Designing a minibinder against a Bacillota acetyltransferase

A tyrosine on a β-strand is the most distinctive residue of this site on a Bacillota acetyltransferase. It lies among small hydrophobic side chains on neighbouring strands, bordered by loops rich in aspartate and lysine. The binder is a 94-residue miniprotein that faces this surface with two helices and the loop joining them.

Target sequence: MYQVYISEDFIVTTDPKKIDVNAVCELLSRSYWSEKRNREIVEKFIENSLCFSLYHKDRQIGFARVVTDYITFGYVRDVFIHEDYRGKGLGKWLINCVITHPDMINIERLMLATKDAQTFYQYHGFGQLQKPEAFMERLGTINKATIGELNIATS

Starting binder: SVNYGSMNSVEYLKKLRRLLERYAGNPKYMELLVDAMLNFLEGYDSENAREGRKLVEEFKKEKDPKKRKELAEKIAEKALKLAKEVKEERKKRQ

Folding the sequences together gives this model.
Amino acid sequence: MYQVYISEDFIVTTDPKKIDVNAVCELLSRSYWSEKRNREIVEKFIENSLCFSLYHKDRQIGFARVVTDYITFGYVRDVFIHEDYRGKGLGKWLINCVITHPDMINIERLMLATKDAQTFYQYHGFGQLQKPEAFMERLGTINKATIGELNIATS
Amino acid sequence: SVNYGSMNSVEYLKKLRRLLERYAGNPKYMELLVDAMLNFLEGYDSENAREGRKLVEEFKKEKDPKKRKELAEKIAEKALKLAKEVKEERKKRQ
Repeated sequence: MYQVYISEDFIVTTDPKKIDVNAVCELLSRSYWSEKRNREIVEKFIENSLCFSLYHKDRQIGFARVVTDYITFGYVRDVFIHEDYRGKGLGKWLINCVITHPDMINIERLMLATKDAQTFYQYHGFGQLQKPEAFMERLGTINKATIGELNIATS
Repeated sequence: SVNYGSMNSVEYLKKLRRLLERYAGNPKYMELLVDAMLNFLEGYDSENAREGRKLVEEFKKEKDPKKRKELAEKIAEKALKLAKEVKEERKKRQ
């Protein structure tokens, strides 16, 4: 069942049909090296993530997604608030919607990477890895850049 | 299931109705508000809940802006009636 969260005239929804892909592409383009977003790639990862769309009235002004099996692991990515809407606590609220989602509340591990927003996420109960040495990564040929390290502070 | 914070469901649906009235000229926002009302309606199986859900199906098919607005208002009334009904049922069980 899709979730809907409301605060004043702001709405967060997990309904995939309410994702404004053009708005998401625009928001993501500000956080990546490239000026343009490959829409086909965005559509693909939207299809494979639990997505949170933040609206002010009819305009999508925020986004977050969780790559997840809904039980054992979730990886939070692409947390964005449009720059004109920052400083209003919307980033806090968006992450609160993520962590209170019925399928995320009891997830065994919810994880993220951030370059400079550690205090923001600590506010929501995220901490340093207990055993960082137990985690390994294999980088793909395409993805040697700073992906995931460019989580921009959104509150 | 919708998290209302400290707001009870009657207050929540009154707030949604006020937003609907204020922003009735905004079709995409109206759809989002109707979705929020549907989320509430789907939590129950009463006459008001079933009638509200049927109105949402009609709203999704309707293309005339004036009729869509009328349907959205009817949905809000059914959702609010359901919220009051639920509140009364809880009082009887206490």

All structures and outcomes here come from computation, and none from experiment. Each mutant is built on, and compared with, the best design so far, called the template. Changes are always in the binder, and target residues are identified as such.

1. K28→N gives a predicted loss. Near the start of helix 2, K28 forms a salt bridge with target D20 and lies against target Y55 and D58. The mutant has no reliable modelled pose. Asparagine is short, polar and uncharged, so it probably replaces neither the charge pair nor the packing of lysine's long stem.

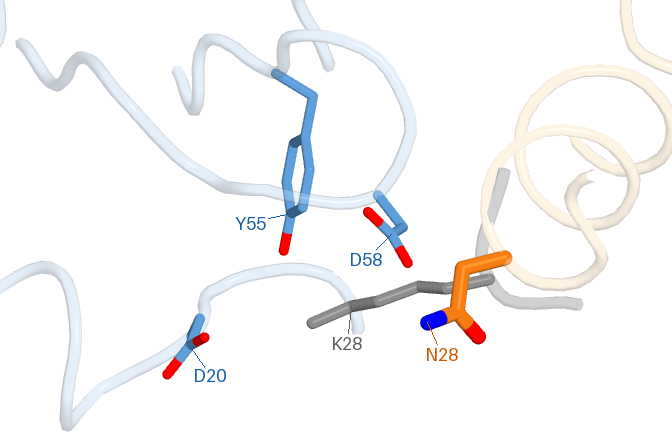
K28→N near target D20, Y55 and D58, with the old side chain gray, the new one orange and target residues blue. Here and below, any dashes link polar atoms that lie close in one sampled model; the text follows the consensus of the predictions, so the two can differ.

2. K15→R + E31→K + N39→L is predicted to impair binding. In the template, K15 on helix 1 touches target E8. On helix 2, E31 pairs with target K18 and N39 hydrogen-bonds to the backbone of target Y2. The mutant cannot be placed with confidence. Putting lysine opposite lysine is a plausible cause, but the three effects cannot be separated.

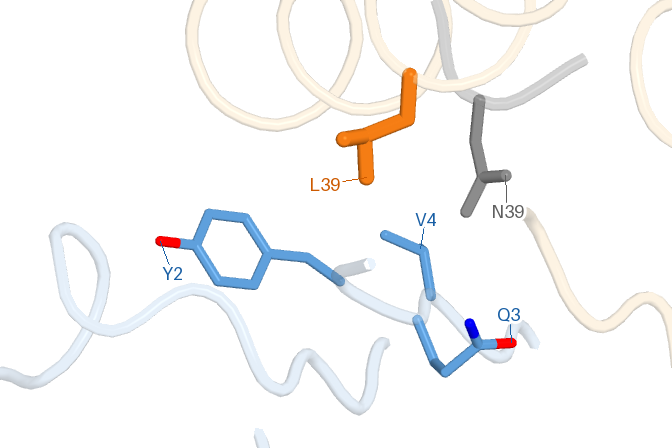
N39→L beside target Y2, Q3 and V4.

3. N26→E is expected to enhance affinity. This loop residue touches only target D58 as asparagine, whereas glutamate also reaches target K57. The backbone at binder positions 28 and 29 gains hydrogen bonds to target D58, and L32 picks up target T13. Better seating of the loop seems to outweigh having two acids close together. E26 enters the template.

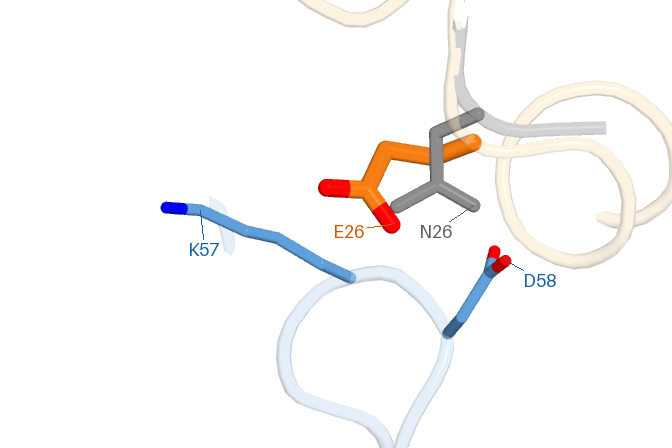
N26→E with target K57 and D58.

4. Y29→F + L33→F brings a large predicted loss. On helix 2, Y29 hydrogen-bonds to the backbone of target D9 and rests against target I11 and K57, while L33 just grazes target I6 and I11. No dependable pose emerges. Phenylalanine lacks tyrosine's hydroxyl at 29 and adds bulk at 33, and either could be responsible.

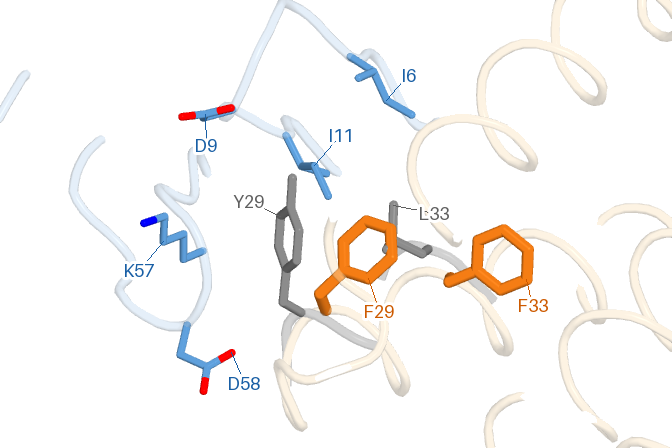
Y29→F + L33→F among target I6, D9, I11, K57 and D58.

5. E31→L is expected to reduce affinity sharply. E31 makes only slight contact with target K18 in this template, yet the mutant has no trustworthy pose. So light a contact hardly explains the size of the effect, though an acid can attract a lysine at a distance and leucine cannot.

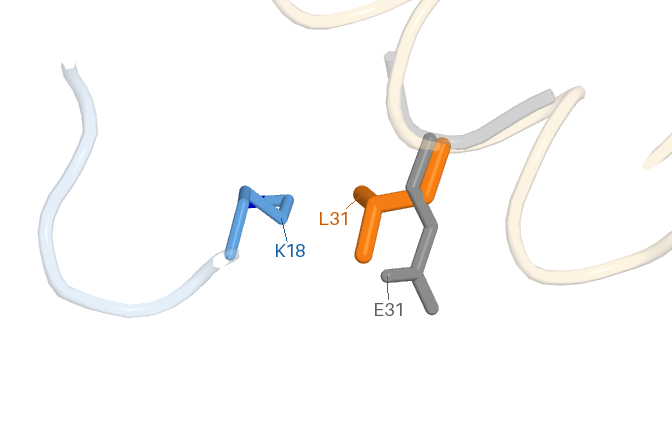
E31→L opposite target K18.

6. For L32→I + N39→M, the result is a predicted loss. L32, on helix 2, sits among target I11, T13, K18 and Y55. Isoleucine keeps all four and adds target V4. Methionine at 39 touches target M1 and Y2 but gives up the hydrogen bond to the latter's backbone. That bond or the leucine's shape may matter more than the added contacts, which include a salt bridge from R22 to target D9.

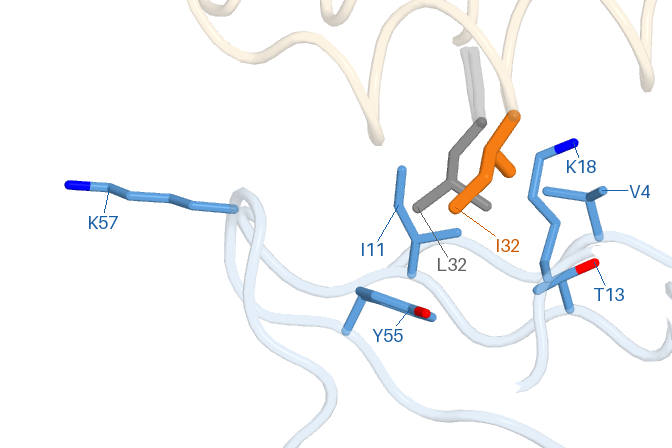
L32→I surrounded by target V4, I11, T13, K18, Y55 and K57.

7. Y12→R is predicted to impair binding severely. Y12, on helix 1, only brushes target I6, and the arginine mutant yields no reliable pose. A charged group may be a poor neighbour for this hydrophobic strand residue, or the ring may support the binder's own fold. The contacts alone do not settle it.

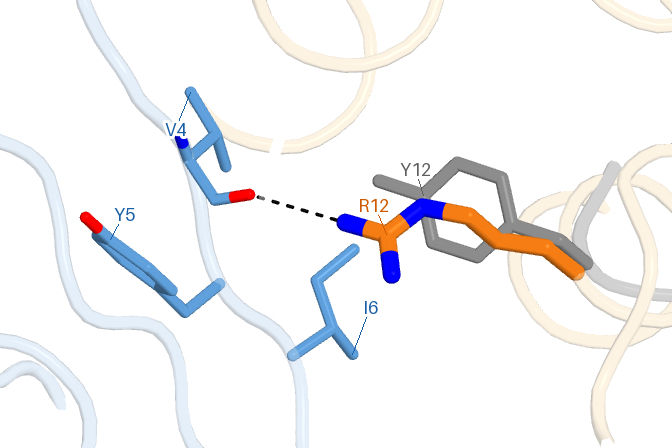
Y12→R next to target V4, Y5 and I6.

8. K28→I produces a large predicted gain. Here lysine hydrogen-bonds to target Y55 and lies against both it and target D58. Isoleucine drops that bond but keeps the packing and the backbone hydrogen bond to target D58. Y29 now also presses on target D9, and E31 forms a salt bridge with target K18. Given the loss with asparagine, this spot appears to favor a nonpolar surface against the tyrosine ring. I28 is carried forward.

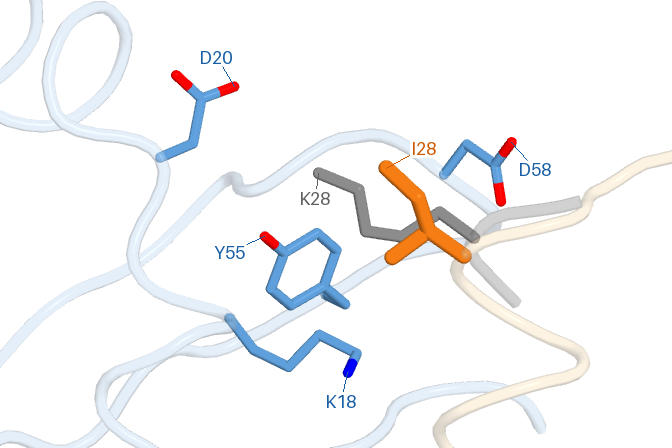
K28→I with target K18, D20, Y55 and D58.

9. K15→L leaves predicted binding essentially unchanged. Lysine touches target E8 and hydrogen-bonds to its backbone, while leucine only skims target I6 and E8. The bond is apparently worth little, or the light nonpolar contact makes up for it. The template keeps K15.

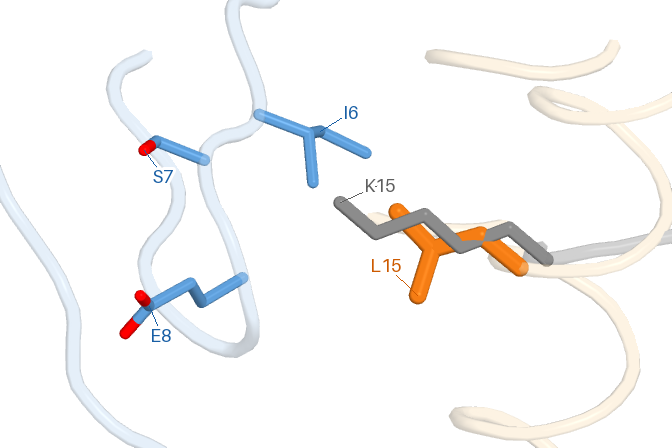
K15→L alongside target I6, S7 and E8.

10. Y23→T + P27→E + E42→D is expected to reduce affinity greatly. Y23, in the loop, hydrogen-bonds to target D9 and lies against target K57, but threonine holds no steady contact. Shortening E42 on helix 2 removes its contact with target M1. At the start of that helix, E27 makes a backbone hydrogen bond to target D58, which proline barely reached. Y29 also loses its bond to the backbone of target D9. Weaker hold on that aspartate is a likely cause, though no change is isolated.

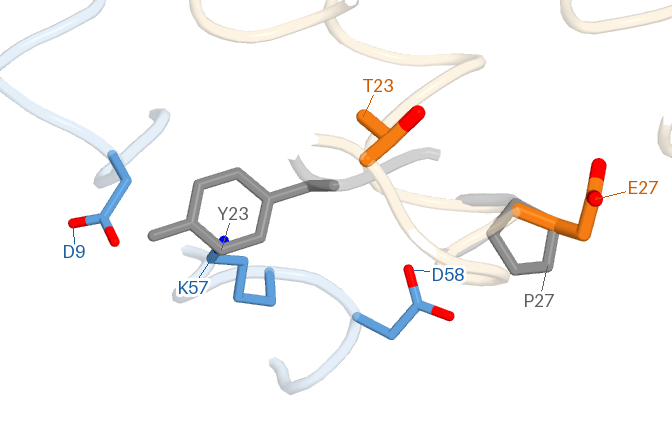
Y23→T + P27→E near target D9, K57 and D58.

11. A large predicted loss follows Y29→I. Isoleucine still meets target I11 and K57 and keeps the backbone bond to target D58. It loses both the packing against target D9 and the hydrogen bond to that residue's backbone, and a new salt bridge from R22 to target D9 does not compensate. Hydrophobicity alone seems insufficient without tyrosine's reach and hydroxyl.

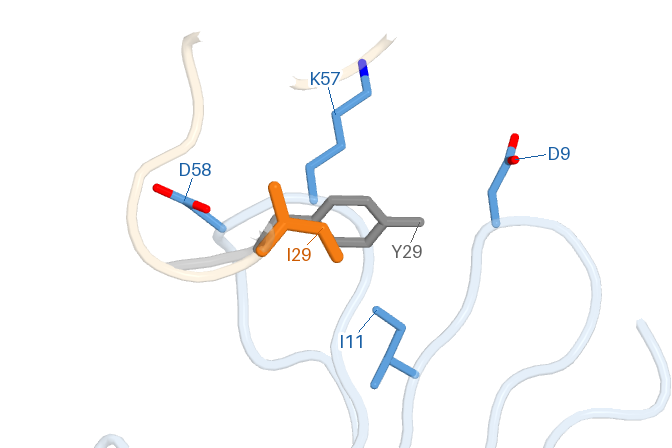
Y29→I amid target D9, I11, K57 and D58.

12. E26→N, a return to the starting residue, is predicted to impair binding strongly. Asparagine removes the charge repulsion with target D58 and even hydrogen-bonds to it, but no longer reaches target K57. I28 loses its backbone bond to target D58, and L19 and Y29 lose their packing on target D9. As in mutant 3, glutamate appears to help seat the whole region.

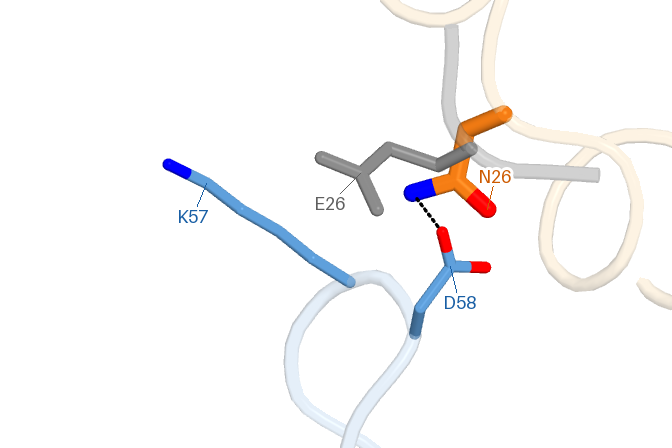
E26→N beside target K57 and D58.

13. R22→K + G43→E gives a predicted gain. Neither position, 22 on helix 1 or 43 on helix 2, touches the target steadily before or after, so contacts offer no explanation. Replacing glycine may steady the helix, but that is conjecture and the changes come as a pair. Both join the template.

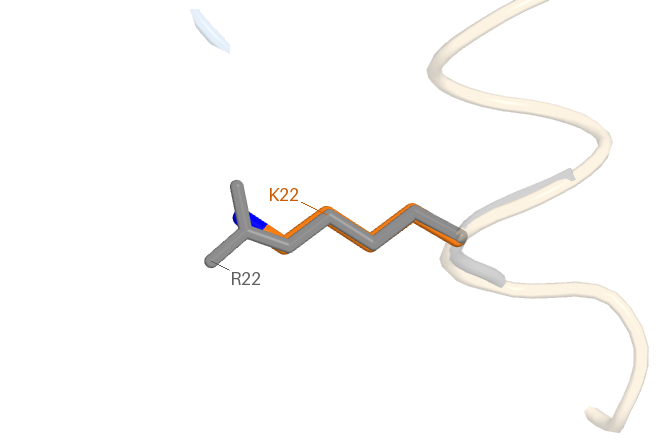
R22→K, with no target residue close enough to be drawn.

14. With L32→V + N39→H, affinity is expected to fall steeply. Valine gains target V4 but loses target Y55. Histidine touches target M1 and Y2 without asparagine's hydrogen bond to the backbone. On helix 1, K15 and L19 lose target E8 and D9 respectively while L19 gains target I6, suggesting a shifted binder. As in mutant 6, both positions change, so neither can be blamed alone.

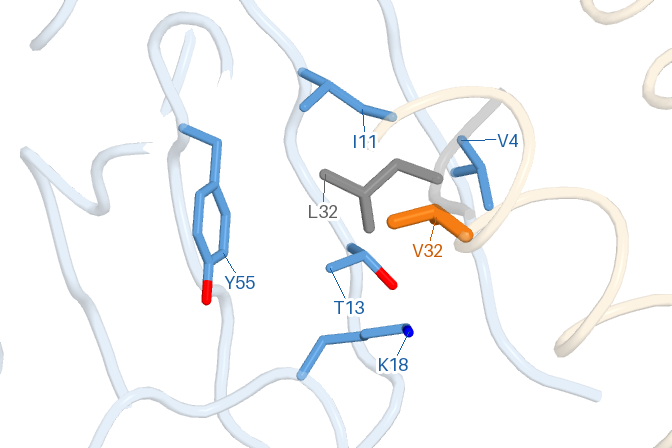
L32→V with target V4, I11, T13, K18 and Y55.

15. Y29→T is predicted to impair binding heavily. Tyrosine spans target D9, I11 and K57, whereas the threonine mutant has no dependable pose. Threonine has a hydroxyl too, but probably holds it too near the helix to reach the backbone of target D9. With the phenylalanine and isoleucine mutants, this suggests that both length and hydroxyl matter.

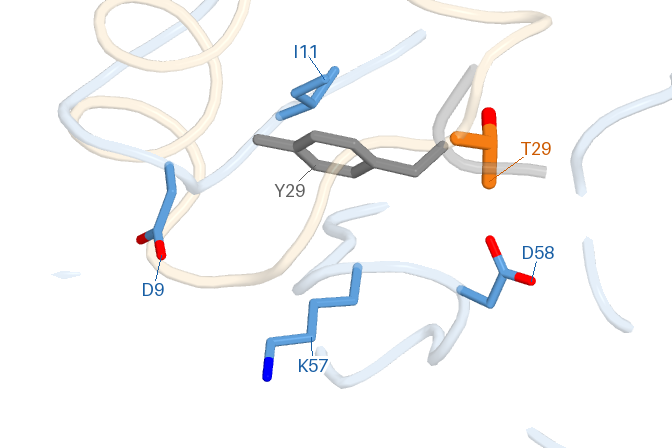
Y29→T laid onto the template's pose, with target D9, I11, K57 and D58.

16. K15→L + L16→I + L20→I, all on helix 1, is predicted to improve binding. L15 again trades the bond to target E8 for light contact with target I6 and E8. I16 rests on target I6 as leucine did, and position 20 stays clear of the target. Elsewhere, Y12 settles against target I6, P27 against target D58, and E26 hydrogen-bonds to the latter's backbone. K15→L alone was neutral, so the gain probably involves one or both isoleucines, perhaps through helix packing. All three changes are kept.

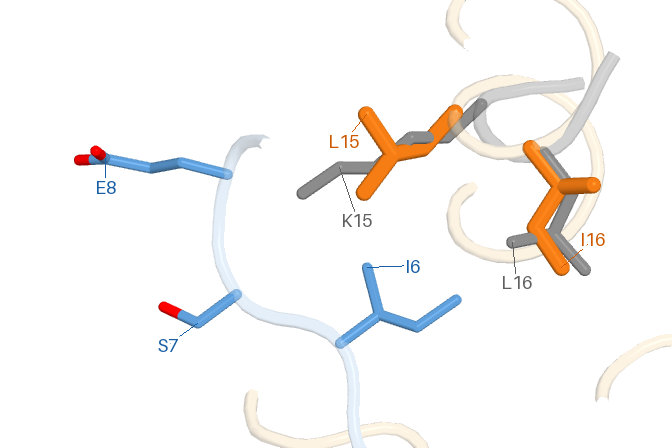
K15→L + L16→I facing target I6, S7 and E8.

17. E31→I causes a large predicted loss. Glutamate both lies against target K18 and forms a salt bridge with it. Isoleucine preserves only the packing, and Y29 slips off target D9. Together with the leucine and lysine mutants, this points to the negative charge as the useful feature at 31.

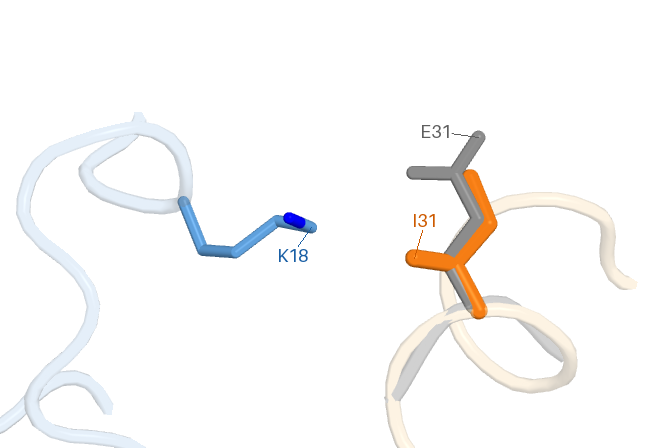
E31→I across from target K18.

18. L32→Y is expected to reduce affinity markedly. Tyrosine keeps target I11, T13 and K18 and adds V4, but loses Y55. L19 and Y23 come away from target D9, and Y23 from target K57 too, despite new bonds from N3 to target N96 and from Y12 to the backbone of target I6. The ring probably pushes the binder into a different seating. Since the isoleucine and valine mutants also lose, leucine's particular shape may be what fits.

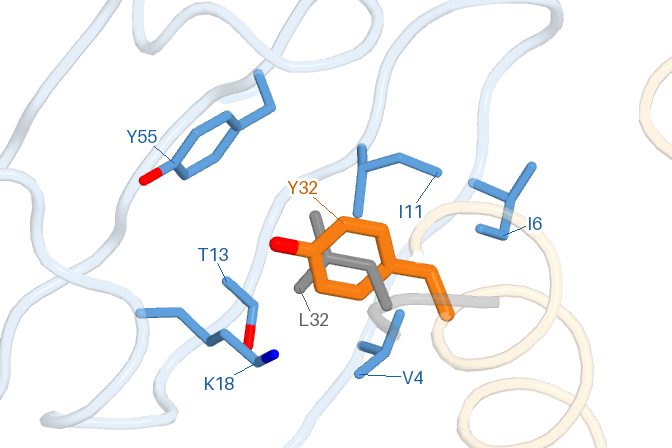
L32→Y among target V4, I6, I11, T13, K18 and Y55.

The best design overall is mutant 16, which carries K15→L + L16→I + L20→I + R22→K + N26→E + K28→I + G43→E. It shows a large predicted gain over the start, and its interface is modelled with confidence.

Final binder: SVNYGSMNSVEYLKLIRRLIEKYAGEPIYMELLVDAMLNFLEEYDSENAREGRKLVEEFKKEKDPKKRKELAEKIAEKALKLAKEVKEERKKRQ

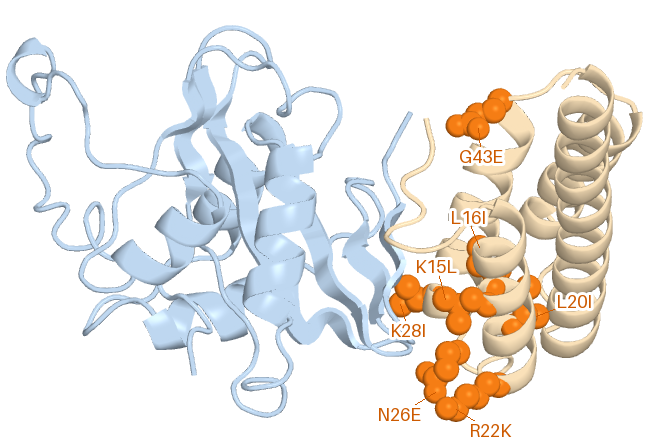
The final complex, with the target pale blue, the binder pale orange and side chains that differ from the start as orange spheres.

For this target, the predictions favor an interface carried by the binder's loop and the first half of helix 2. They favor isoleucine at 28 against target Y55, and leucine at 32 among target I11, T13, K18 and Y55. Position 29 is best served by tyrosine, which reaches the backbone of target D9. Glutamate is preferred at 26, beside target K57 and D58, and at 31, paired with target K18. On helix 1, Y12 and I16 cover target I6. Y23 and N39 supply hydrogen bonds that seem worth keeping, although both were only changed in combination.

The predictions argue against asparagine at 26 or 28, arginine at 12, removing the acid at 31, replacing the tyrosine at 29, and a ring or β-branched side chain at 32, the β-branched ones having been tested only alongside changes at 39. They also caution against judging by one contact, since an added bond can accompany a predicted loss when the packing around target D9, K57 and D58 loosens.